Design review: a 93-residue minibinder against TsaE

The target is the tRNA threonylcarbamoyladenosine biosynthesis protein TsaE from Gammaproteobacteria, possibly one domain of it. TsaE is an ATPase that takes part in a universal tRNA modification.

Target sequence: MQNHILHGENETLEFGKVISNLIQESLEPHFEFHLQGELGAGKTTLVRGILRSLGWEGSVKSPTYTICEEYEFNEYLILHIDLYRTETYEDIEMLDLGRRFDGKKIIFIEWPENLKKDRDFDLKIEMLHAENSRKIVLIGDTILLNSLKANK

The site combined an exposed strand (I67 to F73), a helix carrying E90, D91, M94 and L95, and loops around W56, K61, Y65 and R85. It therefore offered backbone for strand pairing, greasy and aromatic patches, and many acidic side chains. The starting minibinder laid its strand 2 along the target strand, with K19, E21, L23 and V25 making backbone hydrogen bonds. Its strand 1 reached the target helix through K3, and its helix 1 covered the loops near K61 and Y65.

Starting binder sequence: GRKKLYRVTAYYGDNKENKAEYLLVVDEDEEEQVELFAESHLDDLIEYFVLEYFGDDEYDEYFADDYIDDEDYEYLLEEFIEEVKARGVNLYA

Here is the predicted structure of the unmutated complex.
């Protein structure tokens, strides 16, 4: 478990670079990140920061009304998923999350508490409101968390 | 209820090698989610939509003054929604 305090949108975007570096430096072909937090906690802002740092130059908006927004660029396939409105297993099945990709596949799931079946994750990111800031709680494998500290 | 998948795909880059894809999974009787998606995303896609589905002349007309009036925007929003529902949308930036 690892804690961070972020002040404002720009610091959330900059924290995305820390996660991006983890992705870029790893030899693992797949990552799955679960993002927890209330509406407005900064989940989509963090994903936007990660995508920008990986080299995506387009818009990144909340997938609340879509369920899944996919980005394919360089050697990446990024699935940005928002389960806020999701009520059935069928919704998730239609996304085919397990499909193969010849490159790095990264899955971001917002509102993972609405998953109807357990899924493993590499990192869970809890985003909590504080009065004028956000507290980020990172939960995951000790080796992974230690690599994030080394990138301070 | 029965679910339906709507798809909007935007290809980017000189060789169209970069892609954003928007997957809408909605109940068949709740298709207003397509409208909500369009209202939140069309601003980012509208120039590509006009170029691909209307052409260069219409693009120059709609965006001549770096401004699009409300009536034109509403028309394009309705056309975008209709196309998403009918066939999905593919944009080539």
């Amino acid at each position: 478990m690892q804690n961070h305090i972020l002040h404002g949108e720009n610091e959330t975007l900059e924290f995305g670079k820390v996660i991006s570096n983890l992705i870029q430096e790893s030899l693992e072909p797949h990552f799955e990140f679960h993002l927890q937090g209330e509406l407005g906690a900064g989940k989509t802002t963090l994903v936007r920061g990660i995508l920008r740092s990986l080299g995506w130059e387009g818009s990144v908006k909340s997938p609340t009304y879509t369920i899944c927004e996919e980005y394919e660029f360089n050697e990446y396939l990024i699935l940005h998923i928002d389960l806020y409105r999701t009520e059935t297993y069928e919704d998730i099945e239609m996304l085919d999350l397990g499909r193969r990709f010849d490159g790095k596949k990264i899955i971001f799931i917002e509102w993972p508490e609405n998953l109807k079946k357990d899924r493993d994750f590499d990192l869970k990111i809890e985003m909590l409101h504080a009065e004028n800031s956000r507290k980020i709680v990172l939960i995951g494998d000790t080796i992974l968390l230690n690599s994030l500290k080394a990138n301070k | 209820g029965r679910k339906k998948l709507y798809r909007v795909t935007a290809y980017y880059g000189d060789n169209k090698e970069n892609k954003a894809e928007y997957l809408l999974v909605v109940d068949e009787d709740e298709e207003e989610q397509v409208e909500l998606f369009a209202e939140s995303h069309l601003d980012d896609l509208i120039e590509y939509f006009v170029l691909e589905y209307f052409g260069d002349d219409e693009y120059d007309e709609y965006f001549a003054d770096d401004y699009i009036d409300d009536e034109d925007y509403e028309y394009l929003l309705e056309e975008f929604i209709e196309e998403v529902k009918a066939r999905g949308v593919n944009l080539y930036a």

All the structures and binding effects described below were computed; none was measured in an experiment.

1. Trial 1 made the swap V25->Y in the binder's strand 2. V25 paired with the backbone of target T66 and packed against I67, D91 and M94. With Y25, predicted binding deteriorated sharply versus the incumbent, which stayed in place. The model gave no reliable placement for the variant, so its new contacts cannot be read. A plausible reason is size: tyrosine is much bulkier than valine, and this position sat close to the target helix.

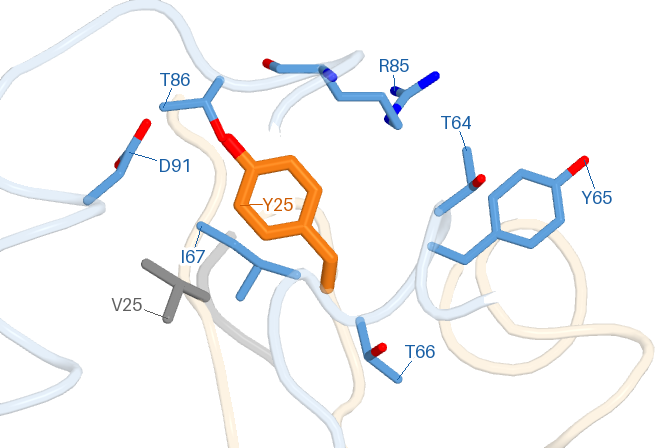
Close-up of V25Y laid onto the earlier design's pose, with the old side chain gray, the new one orange and target residues including I67 and D91 blue. Throughout, dashed lines are the polar contacts of just the one model drawn; the text goes by what most predictions agree on, which may be fewer bonds.

2. Trial 2 made the swap Y22->N, also in strand 2, where Y22 lay against target E69. When N22 was introduced into the incumbent, predicted binding to the target declined by a wide margin, and the incumbent was kept. The complex was again not placed reliably. Asparagine is smaller and lacks the aromatic ring, so the likely loss was contact surface over E69.

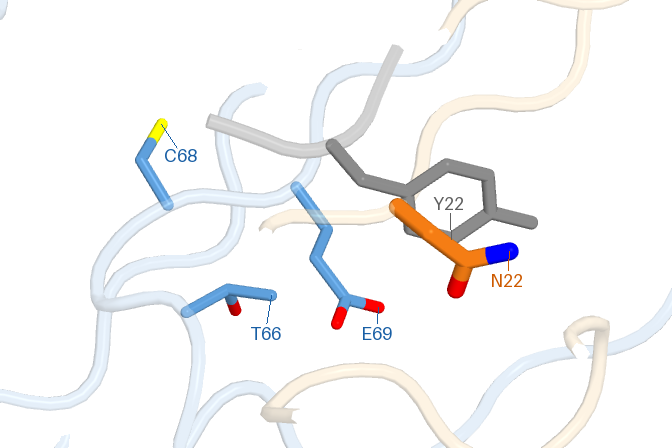
Close-up of Y22N laid onto the earlier design's pose, near target T66, C68 and E69.

3. Trial 3 combined Y12->F/N18->Q/Q33->L. Y12 in strand 1 packed on target W56, N18 in strand 2 on F73, and Q33 in helix 1 made only slight contact with Y65 and R85. For binding to the target, the combination was predicted to be beneficial, and it became the incumbent. F12 now covered W56 and G58. The Q18 side chain hydrogen-bonded to the backbone of G55 and E57 and packed on W56, E57 and F73, while L33 packed on R85. The longer amide at 18 probably helped by reaching the loop, but the three swaps were not separated.

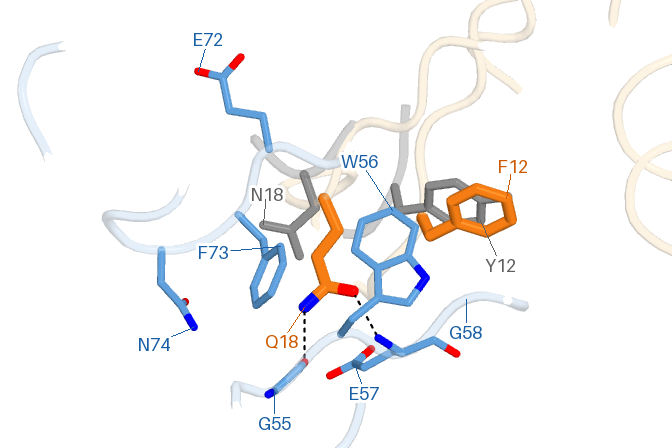
Close-up of Y12F and N18Q, near target W56, E57 and F73.

4. Trial 4 combined E21->H/L33->Q/L36->A. E21 paired with the backbone of target E70 while placing its negative charge near that residue's own; L33 packed on R85 and L36 on Y65. With all three swaps, predicted binding deteriorated versus the incumbent, which was retained. H21 kept the backbone pairing and A36 still touched Y65, but Q33 barely met Y65 and R85. Reduced greasy surface on helix 1 may explain the decline, though the trial could not assign it to one swap.

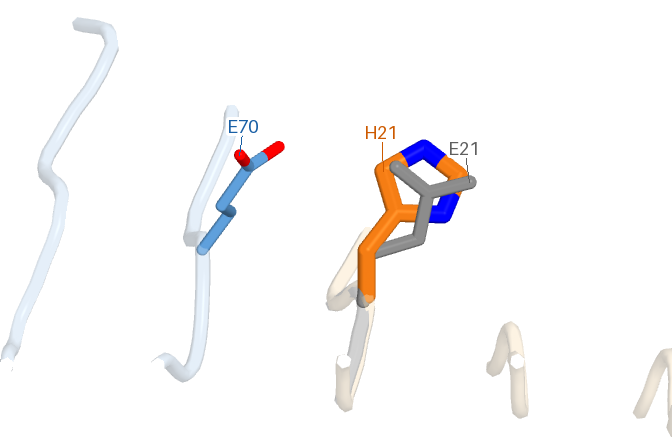
Close-up of E21H, beside target E70.

5. Trial 5 made the swap A93->Q at the binder's C-terminal end, where A93 had no steady contact with the target. When Q93 was introduced, predicted binding held about steady, and the incumbent was left unchanged. Q93 found no steady contact either, which fits a position outside the interface.

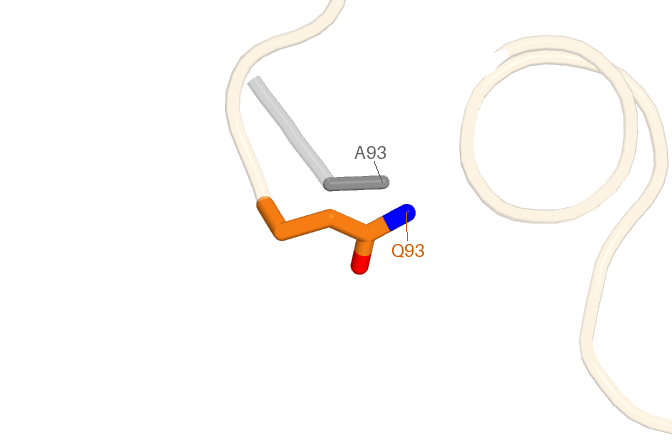
Close-up of A93Q, with no target residue close enough to be drawn.

6. Trial 6 made the swap L42->F in helix 1. L42 had no steady contact with the target. For binding to the target, F42 was predicted to be beneficial, and it joined the incumbent. F42 did not touch the target either. Nearby, H41 gained a hydrogen bond to target T66 but lost its packing on K61, while L24 and L33 lost packing on T66 and R85. These mixed changes do not explain the gain.

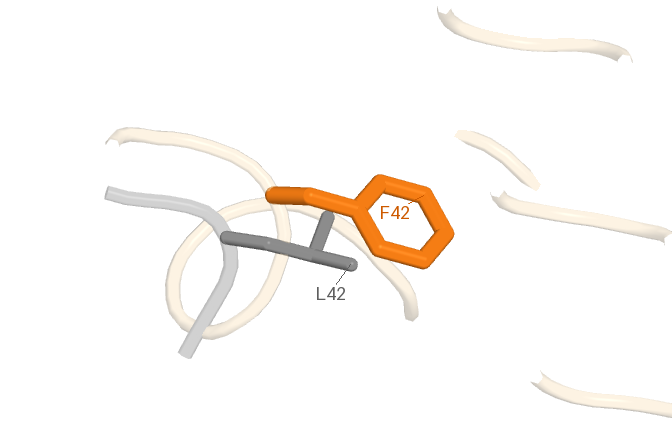
Close-up of L42F, with no target residue close enough to be drawn.

7. Trial 7 combined K3->I/L33->D/F37->L. K3 in strand 1 formed a salt bridge with target D91, L33 lightly touched R85, and F37 packed on Y65 and T66. With these swaps, predicted binding deteriorated sharply versus the incumbent, which remained. No trustworthy placement emerged. Replacing K3 removed a positive charge that faced an acidic residue, a likely cost, but the other two swaps may have contributed as much.

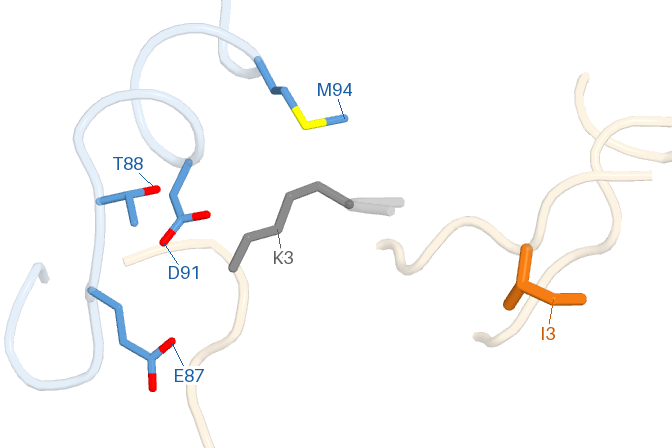
Close-up of K3I laid onto the earlier design's pose, near target E87, D91 and M94.

8. Trial 8 combined K19->W/F37->L/S40->Q. K19 paired with the backbone of target E72, F37 packed on Y65 and T66, and S40 made faint contact with K61, Y65 and T66. When the three were introduced, predicted binding to the target declined by a wide margin, and the incumbent stood. The variant had no dependable placement. Tryptophan at 19 gave up a positive charge near E72, which may have hurt, yet the trial did not isolate it.

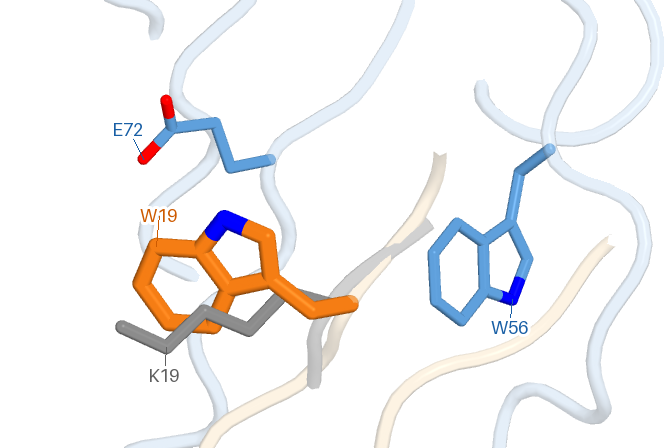
Close-up of K19W, near target W56 and E72.

9. Trial 9 combined D14->E/E21->Q/S40->E. D14, in a loop, had no steady contact; E21 paired with the backbone of target E70 with like charges close together; S40 only grazed K61, Y65 and T66. For binding to the target, the combination was predicted to be beneficial, and it became the incumbent. The E40 side chain now hydrogen-bonded to the backbone of T64, Y65 and T66 and to the T66 side chain, and packed on P63, T64 and Y65. Q21 kept the pairing and added a hydrogen bond to E70 without the charge clash. Both changes plausibly helped, but their shares are unknown; E14 still touched nothing steadily.

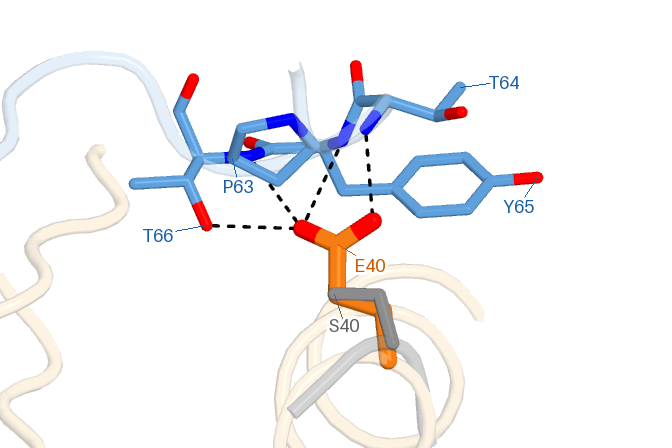
Close-up of S40E, near target P63, T64, Y65 and T66.

10. Trial 10 made the swap V25->L. In the current incumbent, V25 packed on target D91 and M94. With L25, predicted binding deteriorated versus the incumbent, which was kept. L25 touched I67 as well as D91 and M94, but K3 lost its packing on E90 and L23 lost L95. The larger side chain may have disturbed its neighbors, so its own extra contact did not pay.

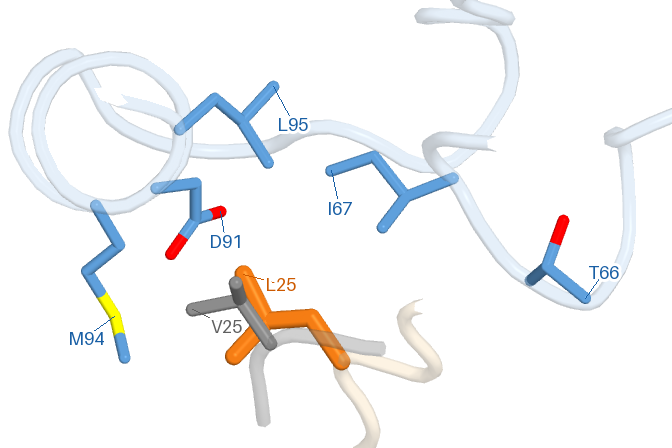
Close-up of V25L, near target I67, D91, M94 and L95.

11. Trial 11 made the swap A93->Q again, now on the newer incumbent, where A93 still lacked steady target contact. When Q93 was introduced, predicted binding held about steady, and the incumbent did not change. Q93 again made no steady contact, consistent with a residue that lies away from the target.

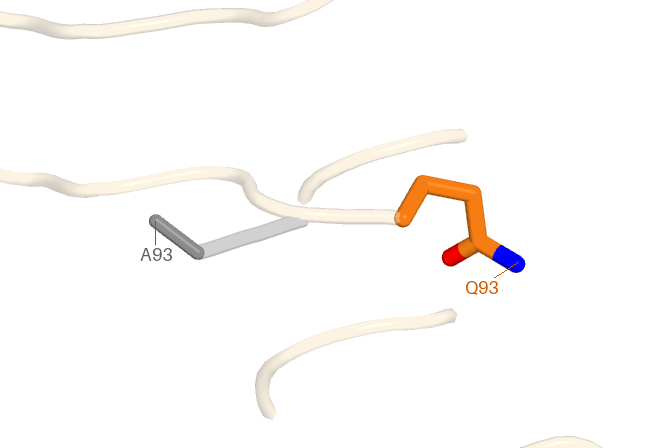
Close-up of A93Q with the old binder laid onto the new pose, and no target residue close enough to be drawn.

12. Trial 12 combined K3->I/A20->G/L23->K. K3 packed on target E90 and M94 and bridged to D91; A20 packed on W56; L23 paired with the backbone of I67 and C68 and packed on C68, E70 and L95. For binding to the target, the combination was predicted to be strongly harmful, and the incumbent was retained. I3 kept its packing but not the salt bridge, and G20 barely met W56. K23 gained a salt bridge with E70 but lost packing on C68 and L95, and its charge lay near that of R99. Lost charge pairing and greasy contact probably outweighed the new bridge, with no single swap identified as the cause.

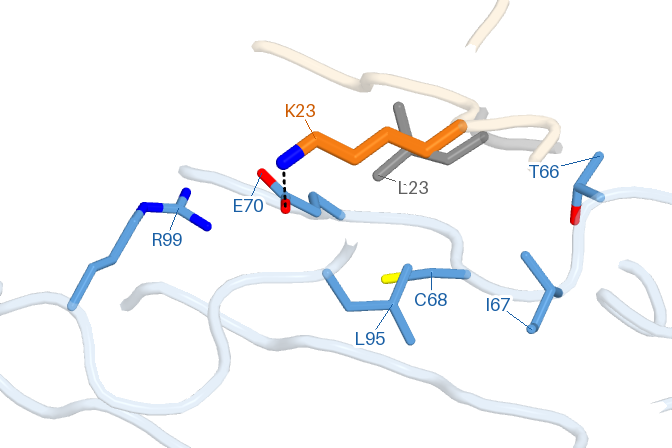
Close-up of L23K, near target C68, E70, L95 and R99.

13. Trial 13 combined V25->L/D56->E/L91->V. V25 packed on target D91 and M94, while D56 in helix 2 and L91 in strand 3 had no steady target contact. With these swaps, predicted binding deteriorated versus the incumbent, which stayed. L25 again added I67, while K3 lost E90 and L23 lost L95; E56 and V91 remained out of contact. The pattern resembled that of L25 alone, making crowding there a reasonable suspect.

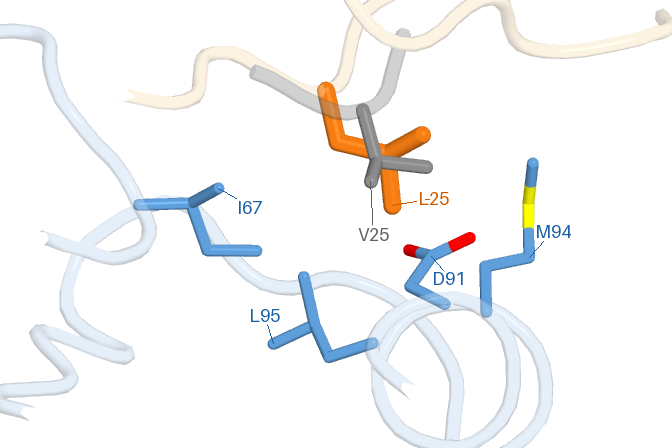
Close-up of V25L, made here alongside D56E and L91V, near target I67, D91 and M94.

14. Trial 14 combined V25->L/V84->I/A93->Q. V25 packed on target D91 and M94; V84 in helix 3 and A93 touched nothing steadily. When these were introduced, predicted binding to the target declined, and the incumbent was kept. L25 reached I67 once more, and E30 gained a salt bridge with R85, but K3 lost E90 and L23 lost both E70 and L95. The weakened neighboring contacts again offer a likely reason.

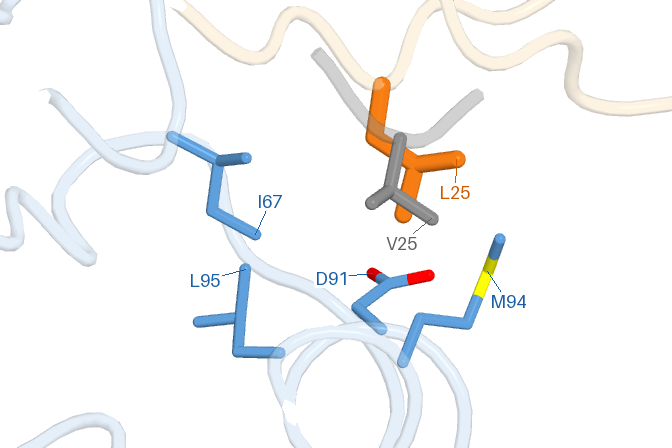
Close-up of V25L, made here alongside V84I and A93Q, near target I67, M94 and L95.

15. Trial 15 made the swap L91->V by itself. L91 had no steady contact with the target. For binding to the target, V91 was predicted to be beneficial, and it entered the incumbent. V91 made no steady contact either. Elsewhere, F12 regained packing on G58 and D44 packed on K61, while Q21 lost its side-chain hydrogen bond to E70. How a residue away from the interface produced this gain is not clear from the contacts.

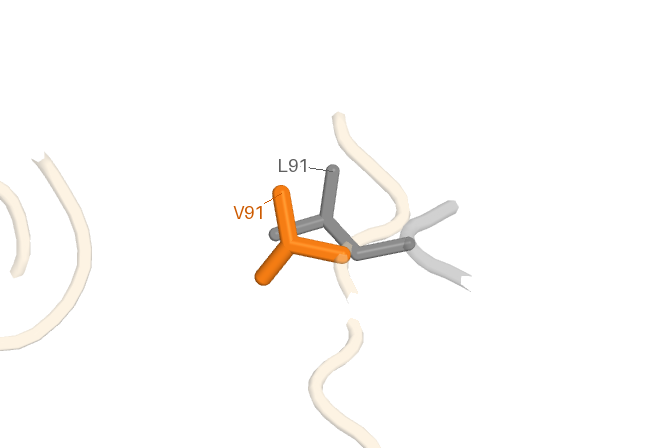
Close-up of L91V, with no target residue close enough to be drawn.

16. Trial 16 made the swap Q21->H. Q21 paired with the backbone of target E70. With H21, predicted binding held about steady versus the incumbent, which was left as it was. H21 kept the pairing and packed on E70, and K19 gained a salt bridge with E72. Both side chains are polar and can be neutral, which may be why they were interchangeable here.

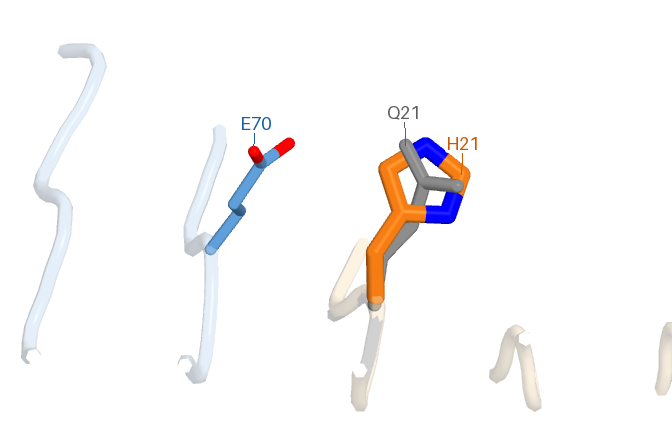
Close-up of Q21H, beside target E70.

17. Trial 17 made the swap L23->D. L23 paired with the backbone of target I67 and C68 and packed on C68, E70 and L95. When D23 was introduced, predicted binding to the target declined, and the incumbent was retained. The backbone pairing survived, but the packing vanished and D23 put a negative charge near that of E70. Lost greasy contact and charge repulsion together are a sufficient likely reason.

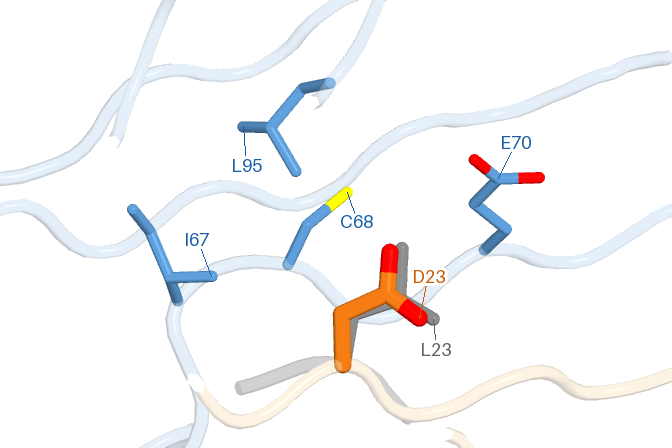
Close-up of L23D, near target C68, E70 and L95.

18. Trial 18 combined F12->L/Q18->F/F37->E. F12 packed on target W56 and G58; Q18 hydrogen-bonded to the backbone of G55 and E57 and packed on W56, E57 and F73; F37 packed on T66. For binding to the target, the combination was predicted to be strongly harmful, so the incumbent stood. The variant had no reliable placement. It removed two aromatic rings and a hydrogen-bonding amide from the contact surface, but the trial cannot say which loss mattered most.

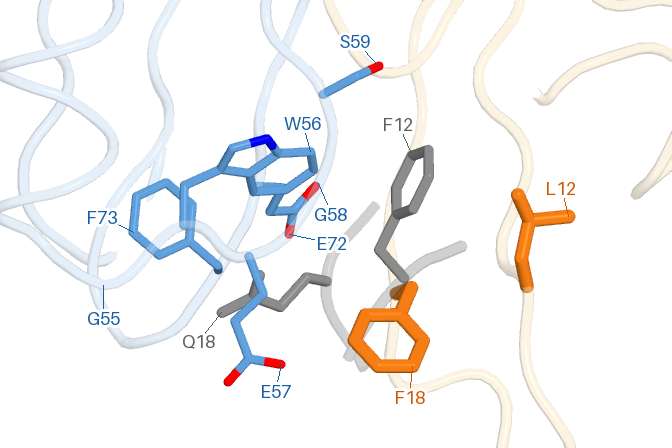
Close-up of F12L and Q18F laid onto the earlier design's pose, near target W56, E57 and F73.

The best design overall was the incumbent set in trial 15. It carried Y12->F, D14->E, N18->Q, E21->Q, Q33->L, S40->E, L42->F and L91->V, and was predicted to bind far better than the starting design.

Final binder sequence: GRKKLYRVTAYFGENKEQKAQYLLVVDEDEEELVELFAEEHFDDLIEYFVLEYFGDDEYDEYFADDYIDDEDYEYLLEEFIEEVKARGVNVYA

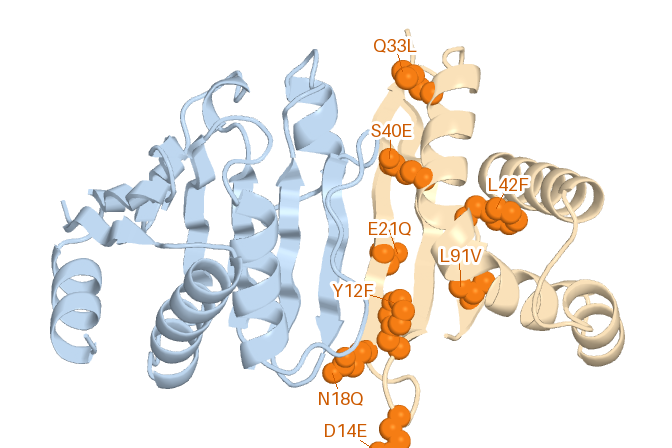
The whole final complex, with the target pale blue, the binder pale orange and side chains that differ from the start shown as orange spheres.

What this target wants from a binder, as far as the predictions go, is a strand paired along I67 to E72 with well-fitted side chains. Position 25 favors compact valine: leucine was worse alone and tyrosine much worse. Position 23 favors a greasy residue against C68 and L95; aspartate alone was worse, and lysine came with a large loss in a combination. Position 22 favors tyrosine over asparagine against E69. At 21, glutamine and histidine performed alike, and a neutral side chain beside E70 seems sensible, though replacing glutamate was tested only in combinations.

Around the strand, the evidence comes mostly from grouped swaps. Lysine at 3 suits acidic D91, and both combinations that replaced it fared much worse. Phenylalanine at 12 and glutamine at 18 suit W56 and the nearby loop. On helix 1, the predictions favor greasy residues at 33 and 36 near Y65, phenylalanine at 37 near T66, and glutamate at 40, which can hydrogen-bond to the loop from T64 to T66. Keeping D44 opposite K61 also makes sense by charge, although it was never varied.

The main things to avoid are extra bulk at 25, negative charge at 23, and loss of the ring at 22. Away from the interface, position 93 tolerated glutamine, while F42 and V91 each helped for reasons the contacts do not show. Residues that never touch the target therefore still deserve testing.